# Fitting a minibinder to a surface of strands and charges

How do you get a small helical protein to hold on to a surface where greasy side chains, charged groups and exposed backbone lie side by side? Burying the hydrophobic parts pays, but a polar group stripped of its water needs a new partner. That was the problem posed by our target, a DUF3168 domain-containing protein from Streptomycetaceae.

The target sequence, possibly a single domain of the protein: MRIDPVAVVFAFLSARKDLAGHVTGDLVGREPSETTIYLEHAGGHRVVRDRMDRADITYQVYAEDRSVAAELAYRVREALLEELPGRAVGEALVLDAAEAISPRYFPDTTSREHTYQGEVTVFITDS

The starting minibinder, 87 residues long: LSEAEMTILAMRRFYRKVVEDDDDGGGDDDDDKKKREEMKTETEEIYKEFVKLVKRAEEKKPVNPPIVYSKLLEIFKSSVRSIIRKQ

All structures and binding outcomes here were computed predictions, not experimental measurements. The binder met the target with its second helix, its third helix and the loop between them. In each round of this computational search, a script edited the best design so far, and the variant was compared with that design.

## The two helices and their connecting loop

Round one changed binder Arg56 to Asn, in helix 2. The arginine lay against target Asp96 and Ala98, forming a salt bridge with the aspartate and a hydrogen bond to the backbone of target Ala97. The ranking hardly moved, and the edit was not kept. Asparagine only grazed Asp96, but binder Lys60 settled against target Pro85, which may have offset the loss.

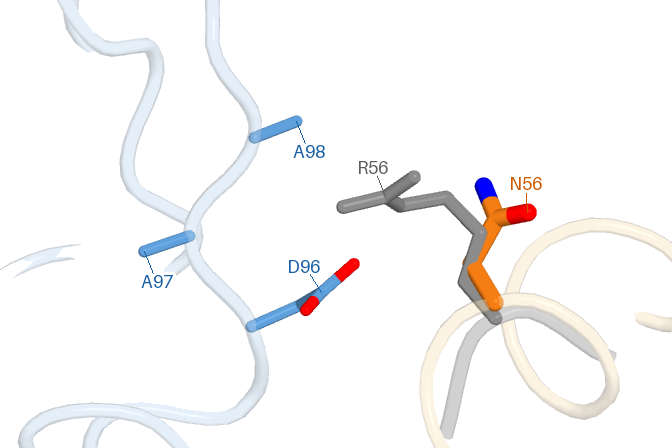
Binder Arg56 to Asn beside target Asp96, Ala97 and Ala98, with the old side chain gray, the new one orange and target residues blue. Throughout, dashed lines are the polar contacts of just the one model drawn; the text counts only contacts that most of the models share.

Round two took Ser78 to Ala and Lys86 to Glu, in the binder's helix 3. The serine hydrogen-bonded to target Arg51, and the lysine sat near the like charge of target Arg49. The calculation had no real preference, so the starting design stayed. Alanine rested on Arg51 and glutamate formed a salt bridge with Arg49, perhaps trading one polar interaction for another.

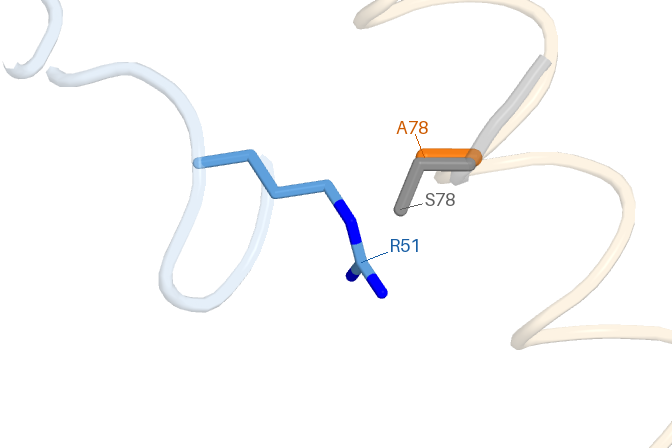
Binder Ser78 to Ala beside target Arg51.

In round three, the edit was Val63 to Ile in the binder's loop, where the valine's backbone hydrogen-bonded to that of target Pro85. The variant ranked about level and was set aside. The bond survived, presumably because so similar a side chain left the main chain undisturbed.

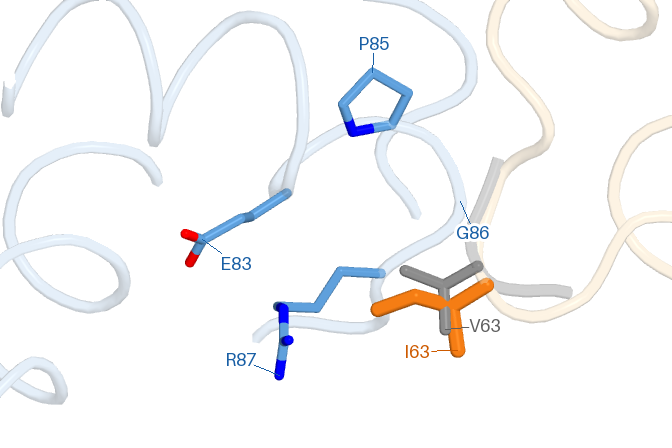
Binder Val63 to Ile with target Glu83, Pro85, Gly86 and Arg87.

Round four combined binder Lys60 to Leu with Asn64 to Leu. The lysine, in helix 2, hydrogen-bonded to the backbone of target Leu81, while the loop asparagine brushed target Gly86. The pair ranked lower. No reliable binding geometry emerged, so contacts could not tell us why.

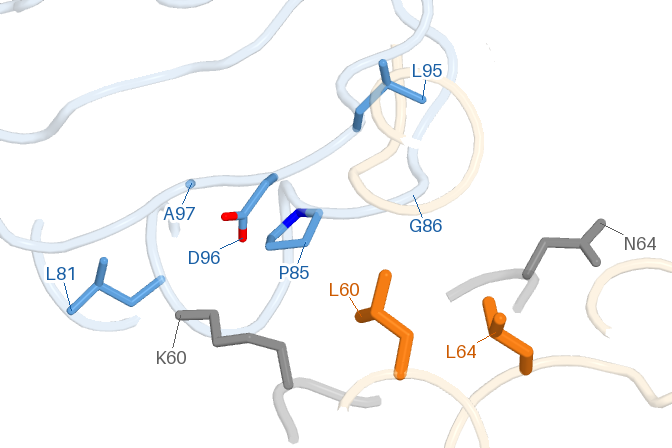
Binder Lys60 to Leu and Asn64 to Leu, overlaid on the earlier pose near target Leu81, Pro85 and Gly86.

Round five changed binder Glu42 to Gln, at a helix 2 position that formed a salt bridge with target Arg49. Predicted affinity was essentially unchanged, and glutamate stayed. Glutamine found no lasting partner, suggesting that the bridge was worth little, as is common when water competes for the charges.

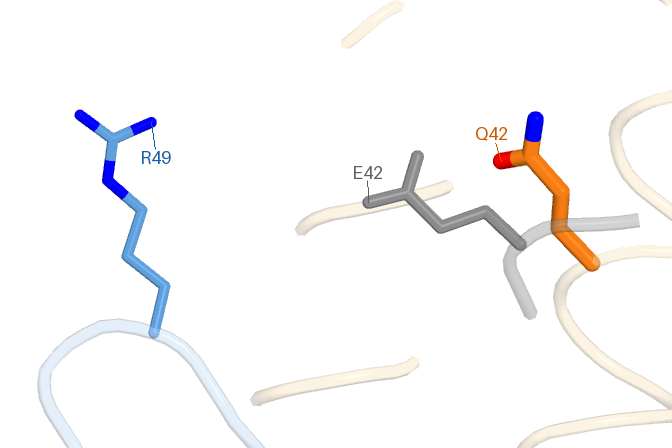
Binder Glu42 to Gln near target Arg49.

Round six made two edits in the binder's helix 3, Val68 to Gln and Ile83 to Lys. The valine lightly touched target Gly86 and Leu95, and the isoleucine just reached target Arg49. The calculation disfavored the pair. It could not place the variant with confidence, so any cost of replacing hydrophobic side chains with polar ones remained a guess.

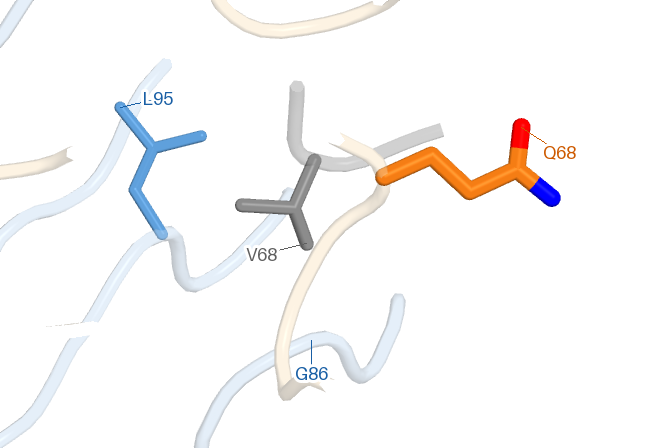
Binder Val68 to Gln near target Gly86 and Leu95.

Round seven took binder Phe50 to Leu, in helix 2, where the ring lay against target Val48 and Met52. This variant ranked far higher and became the best design so far. Leucine kept only the Met52 contact, while binder Ile75 reached target Val48, and binder Ser78 gained packing and a backbone hydrogen bond with target Arg51. Notice that the gains came on the other helix: the smaller side chain may have let helix 3 seat more closely.

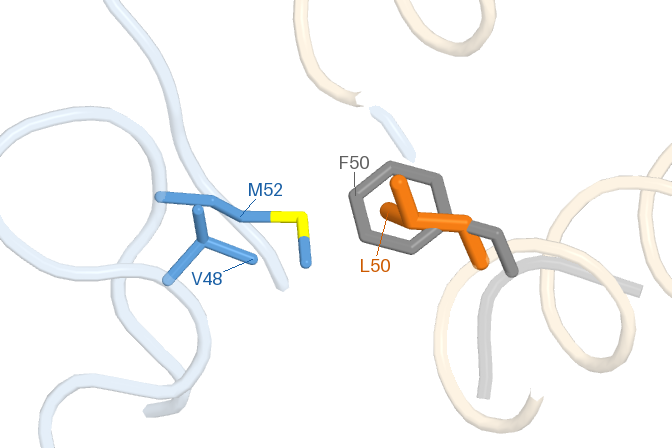
Binder Phe50 to Leu with target Val48 and Met52.

## The loop and the adjoining stretch of helix 2

With Leu50 carried forward in the binder, round eight changed Arg56 to Trp and Val63 to Ala. The arginine still held target Asp96 and the Ala97 backbone; the valine bonded to the backbone of target Pro85 and leaned on target Gly86. These edits were expected to reduce affinity sharply. There was no trustworthy model of the complex, and neither edit could be blamed alone.

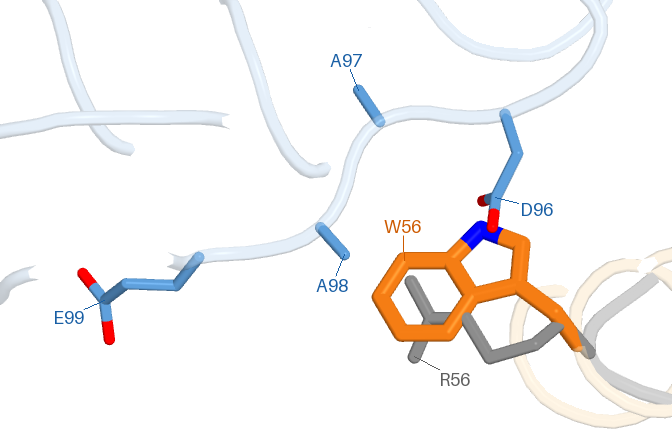
Binder Arg56 to Trp, overlaid on the earlier pose near target Asp96, Ala97, Ala98 and Glu99.

Round nine took Pro62 to Lys and Asn64 to His in the binder's loop. The proline rested on target Pro85, and the asparagine skimmed target Gly86. The result ranked lower. Lysine made no steady contact, histidine took over at Pro85, and binder Pro65 met Gly86, but binder Val63 lost its backbone hydrogen bond. The loop had apparently shifted to a poorer fit.

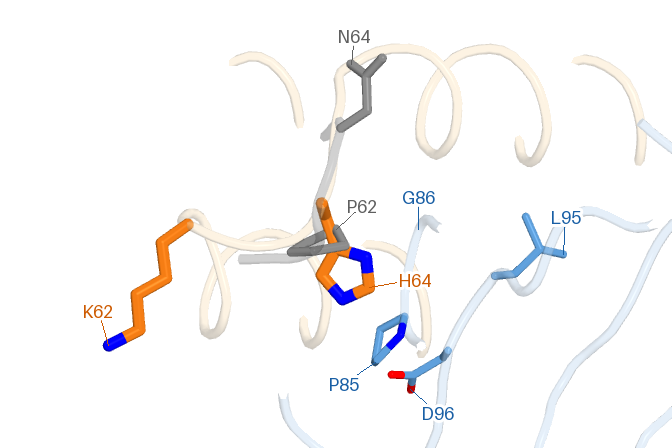
Binder Pro62 to Lys and Asn64 to His with target Pro85, Gly86, Leu95 and Asp96.

Round ten paired binder Arg56 to Val with Val63 to Ile, again editing the partners of target Asp96 and Ala97 and of target Pro85 and Gly86. The combination was disfavored. Isoleucine preserved the backbone bond, but the new valine scarcely reached Asp96, which lost contact with binder Leu53 and paired with binder Lys60. Because the isoleucine had been neutral earlier, position 56 was the likelier cause. Yet asparagine had been tolerated there, so the cost may have depended on the replacement or on having binder Leu50.

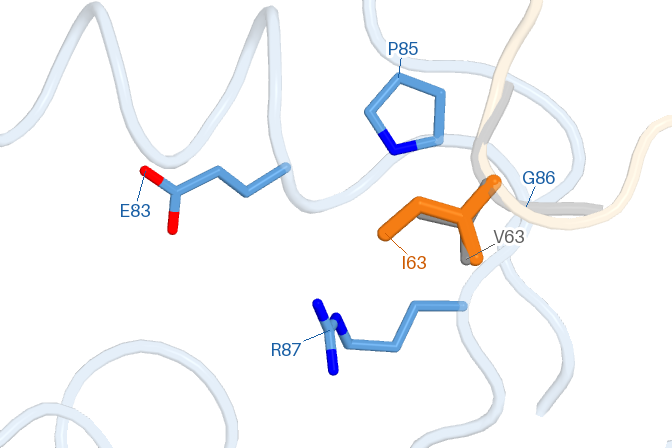
Binder Val63 to Ile beside target Glu83, Pro85, Gly86 and Arg87.

Round eleven changed only binder Val63 to Lys, at that same contact with target Pro85 and Gly86. The edit was expected to reduce affinity. Lysine had no stable contact and binder Pro62 left Pro85, although binder Lys60 and Pro65 moved onto that target loop. A compact, branched side chain probably helped position the backbone for its hydrogen bond.

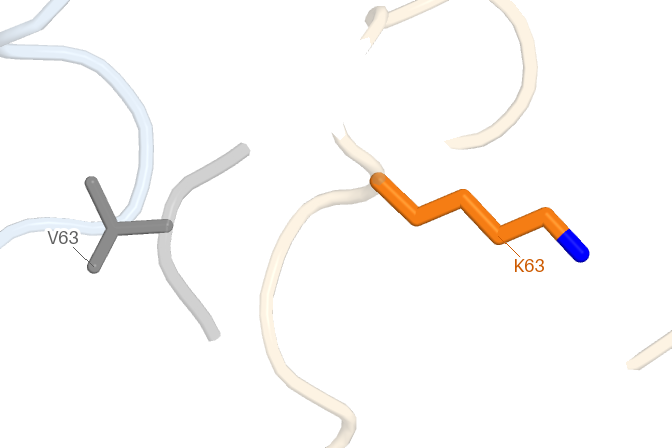
Binder Val63 to Lys, with the old binder overlaid on the new pose and no target residue near enough to draw.

Round twelve brought Ile46 to Glu and Arg56 to Glu into the binder's helix 2. The isoleucine grazed target Val48, while the arginine engaged target Asp96 and Ala97. The variant ranked far lower. Binder Glu46 packed against Val48 and salt bridges formed elsewhere, but binder Glu56 faced the negative Asp96, and binder Leu50 lost target Met52. Charge repulsion was a plausible contributor, though it was not isolated.

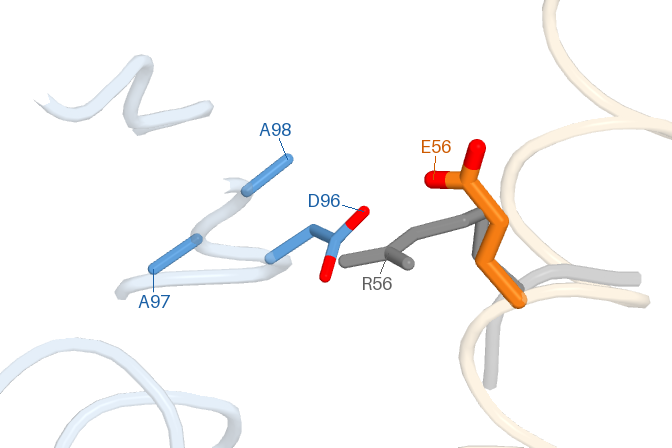
Binder Arg56 to Glu beside target Asp96, Ala97 and Ala98.

In round thirteen came binder Arg56 to His and Asn64 to Ser, replacing the partner of target Asp96 and Ala97 and a glancing neighbor of target Gly86. The calculation strongly disfavored them. Histidine hydrogen-bonded to Asp96 and packed there and on target Ala98, but lacked the salt bridge and the Ala97 bond. Serine made no lasting contact, and binder Pro62 and Val63 both let go of target Pro85. Either disruption could have mattered.

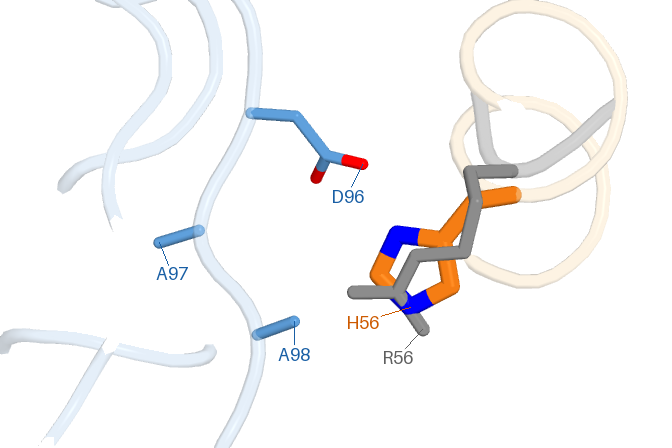
Binder Arg56 to His beside target Asp96, Ala97 and Ala98.

## The margins of the interface and helix 3

Round fourteen changed Ile46 to Ser and Glu59 to Arg in the binder's helix 2. The isoleucine just brushed target Val48, and the glutamate had no steady target partner. The pair ranked higher and joined Leu50 in the best design so far. Serine still only brushed Val48, and arginine found no partner either. However, binder Glu49 and Leu50 moved onto Val48 from target Val47 and Met52, binder Glu42 regained its bridge to target Arg49, and binder Ser78 lost its backbone bond with target Arg51. The benefit seemed indirect, and neither edit could claim it alone.

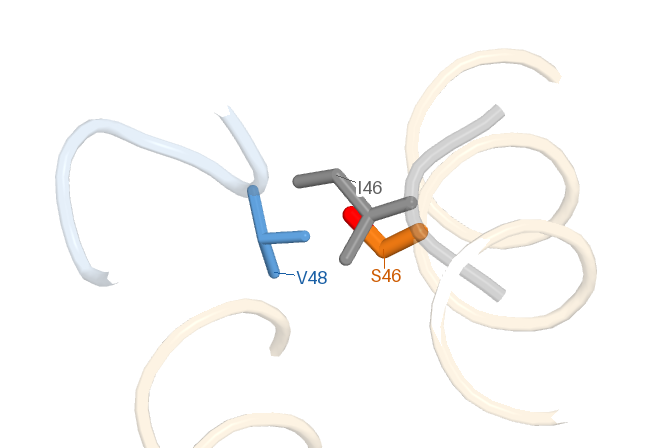
Binder Ile46 to Ser near target Val48.

Round fifteen took binder Asn64 to Lys and Lys86 to Asp. The asparagine skimmed target Gly86, and the lysine lay near positive target Arg49. A large reduction in affinity was predicted. Aspartate did form a salt bridge with Arg49, and the new lysine still skimmed Gly86, but binder Arg56 lost its hold on target Ala97 and Ala98. An attractive charge pair was evidently not enough.

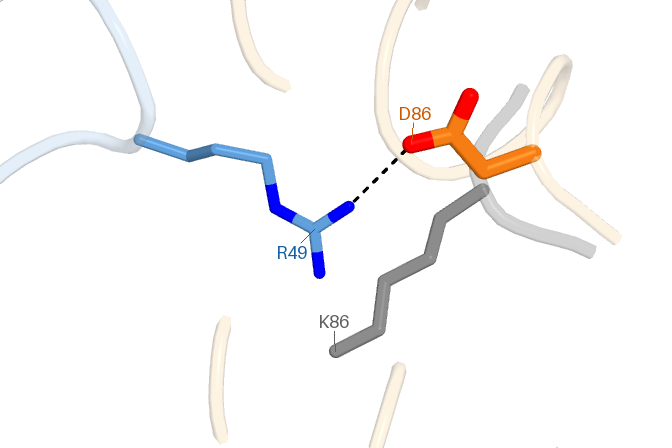
Binder Lys86 to Asp near target Arg49, with the old binder overlaid on the new pose.

Round sixteen made the binder edit Asn64 to Lys alone, at its light contact with target Gly86. It too ranked far lower, so this edit could account for the preceding result. The local contact looked unchanged, while target Arg49 lost bonds with binder Glu42 and Ser82. Asparagine readily adopts unusual backbone angles and may have shaped the loop, which would fit the lower rank of every variant replacing it.

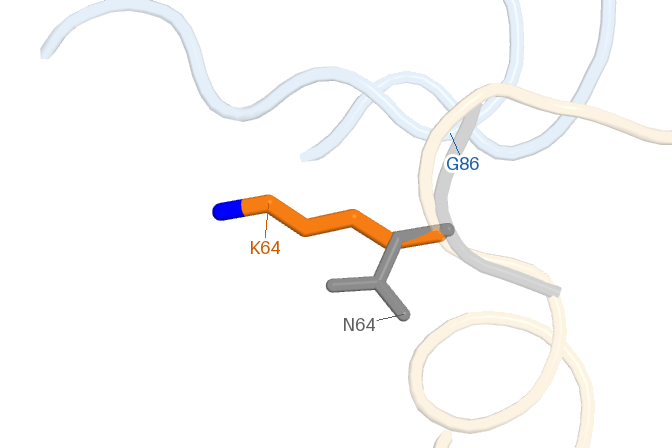
Binder Asn64 to Lys near target Gly86.

Round seventeen changed binder Ile75 to Val, in helix 3, where the isoleucine nestled among target Val48, Arg51 and Thr125. The calculation heavily disfavored it. Valine, just one carbon smaller, kept Val48 and Arg51 but missed Thr125, and binder Ile67 came away from target Leu93. The site probably needed isoleucine's full reach.

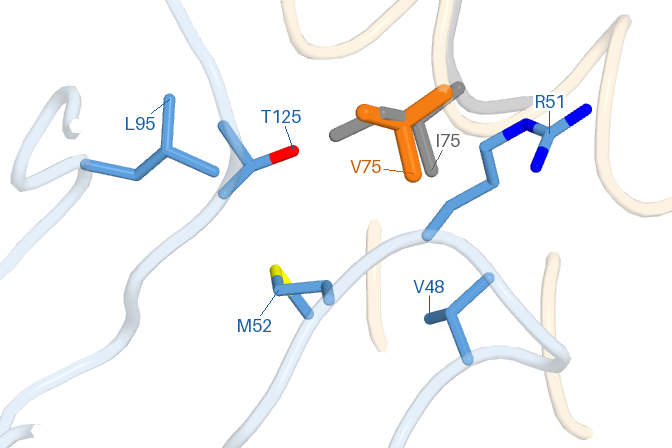
Binder Ile75 to Val among target Val48, Arg51, Met52, Leu95 and Thr125.

Round eighteen took Ser78 to Thr and Ser82 to Glu on the same binder helix. These serines hydrogen-bonded to target Arg51 and Arg49, respectively. The variant ranked lower. Threonine merely packed against Arg51, while glutamate formed a salt bridge with it and left Arg49. The lost hydrogen bonds may have outweighed the new charge pair.

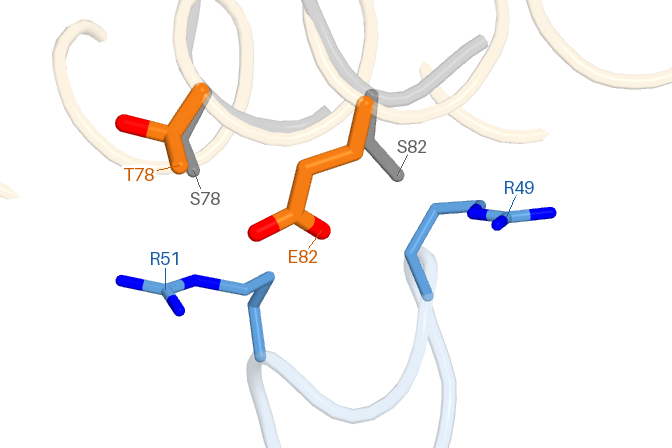
Binder Ser78 to Thr and Ser82 to Glu with target Arg49 and Arg51.

## The interface as a whole

The best design overall came from round fourteen and carried Ile46 to Ser, Phe50 to Leu and Glu59 to Arg. It ranked far higher than the start, with a confidently predicted interface.

Its sequence: LSEAEMTILAMRRFYRKVVEDDDDGGGDDDDDKKKREEMKTETEESYKELVKLVKRAERKKPVNPPIVYSKLLEIFKSSVRSIIRKQ

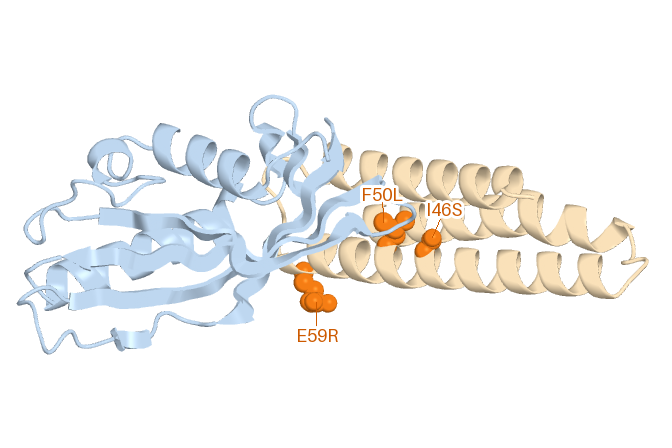
The final complex, with the target pale blue, the binder pale orange and side chains that differ from the start as orange spheres.

So what did this target want? The predictions favored hydrophobic side chains of carefully matched size: leucine over phenylalanine at binder position 50, beside target Val48, and isoleucine over valine at binder position 75, reaching target Thr125. Binder Leu53, Ile67, Lys71 and Leu72 covered target Met52, Phe123, Leu93 and Leu95, although they were never edited.

Around that center, the predictions favored keeping binder Arg56 opposite target Asp96, and small hydrogen-bonding serines at binder positions 78 and 82 opposite the target's arginines, though that evidence came from paired edits. In the binder's loop, they favored a branched hydrophobic residue at 63, Asn64 and possibly Pro62, with the backbone bonded to target Pro85.

The things to avoid, by these calculations, were lysine at binder position 63 or 64, a shortened side chain at 75, and probably a negative charge facing target Asp96. Adding a salt bridge to the target's arginines by introducing an acidic residue opposite them never came with a higher rank.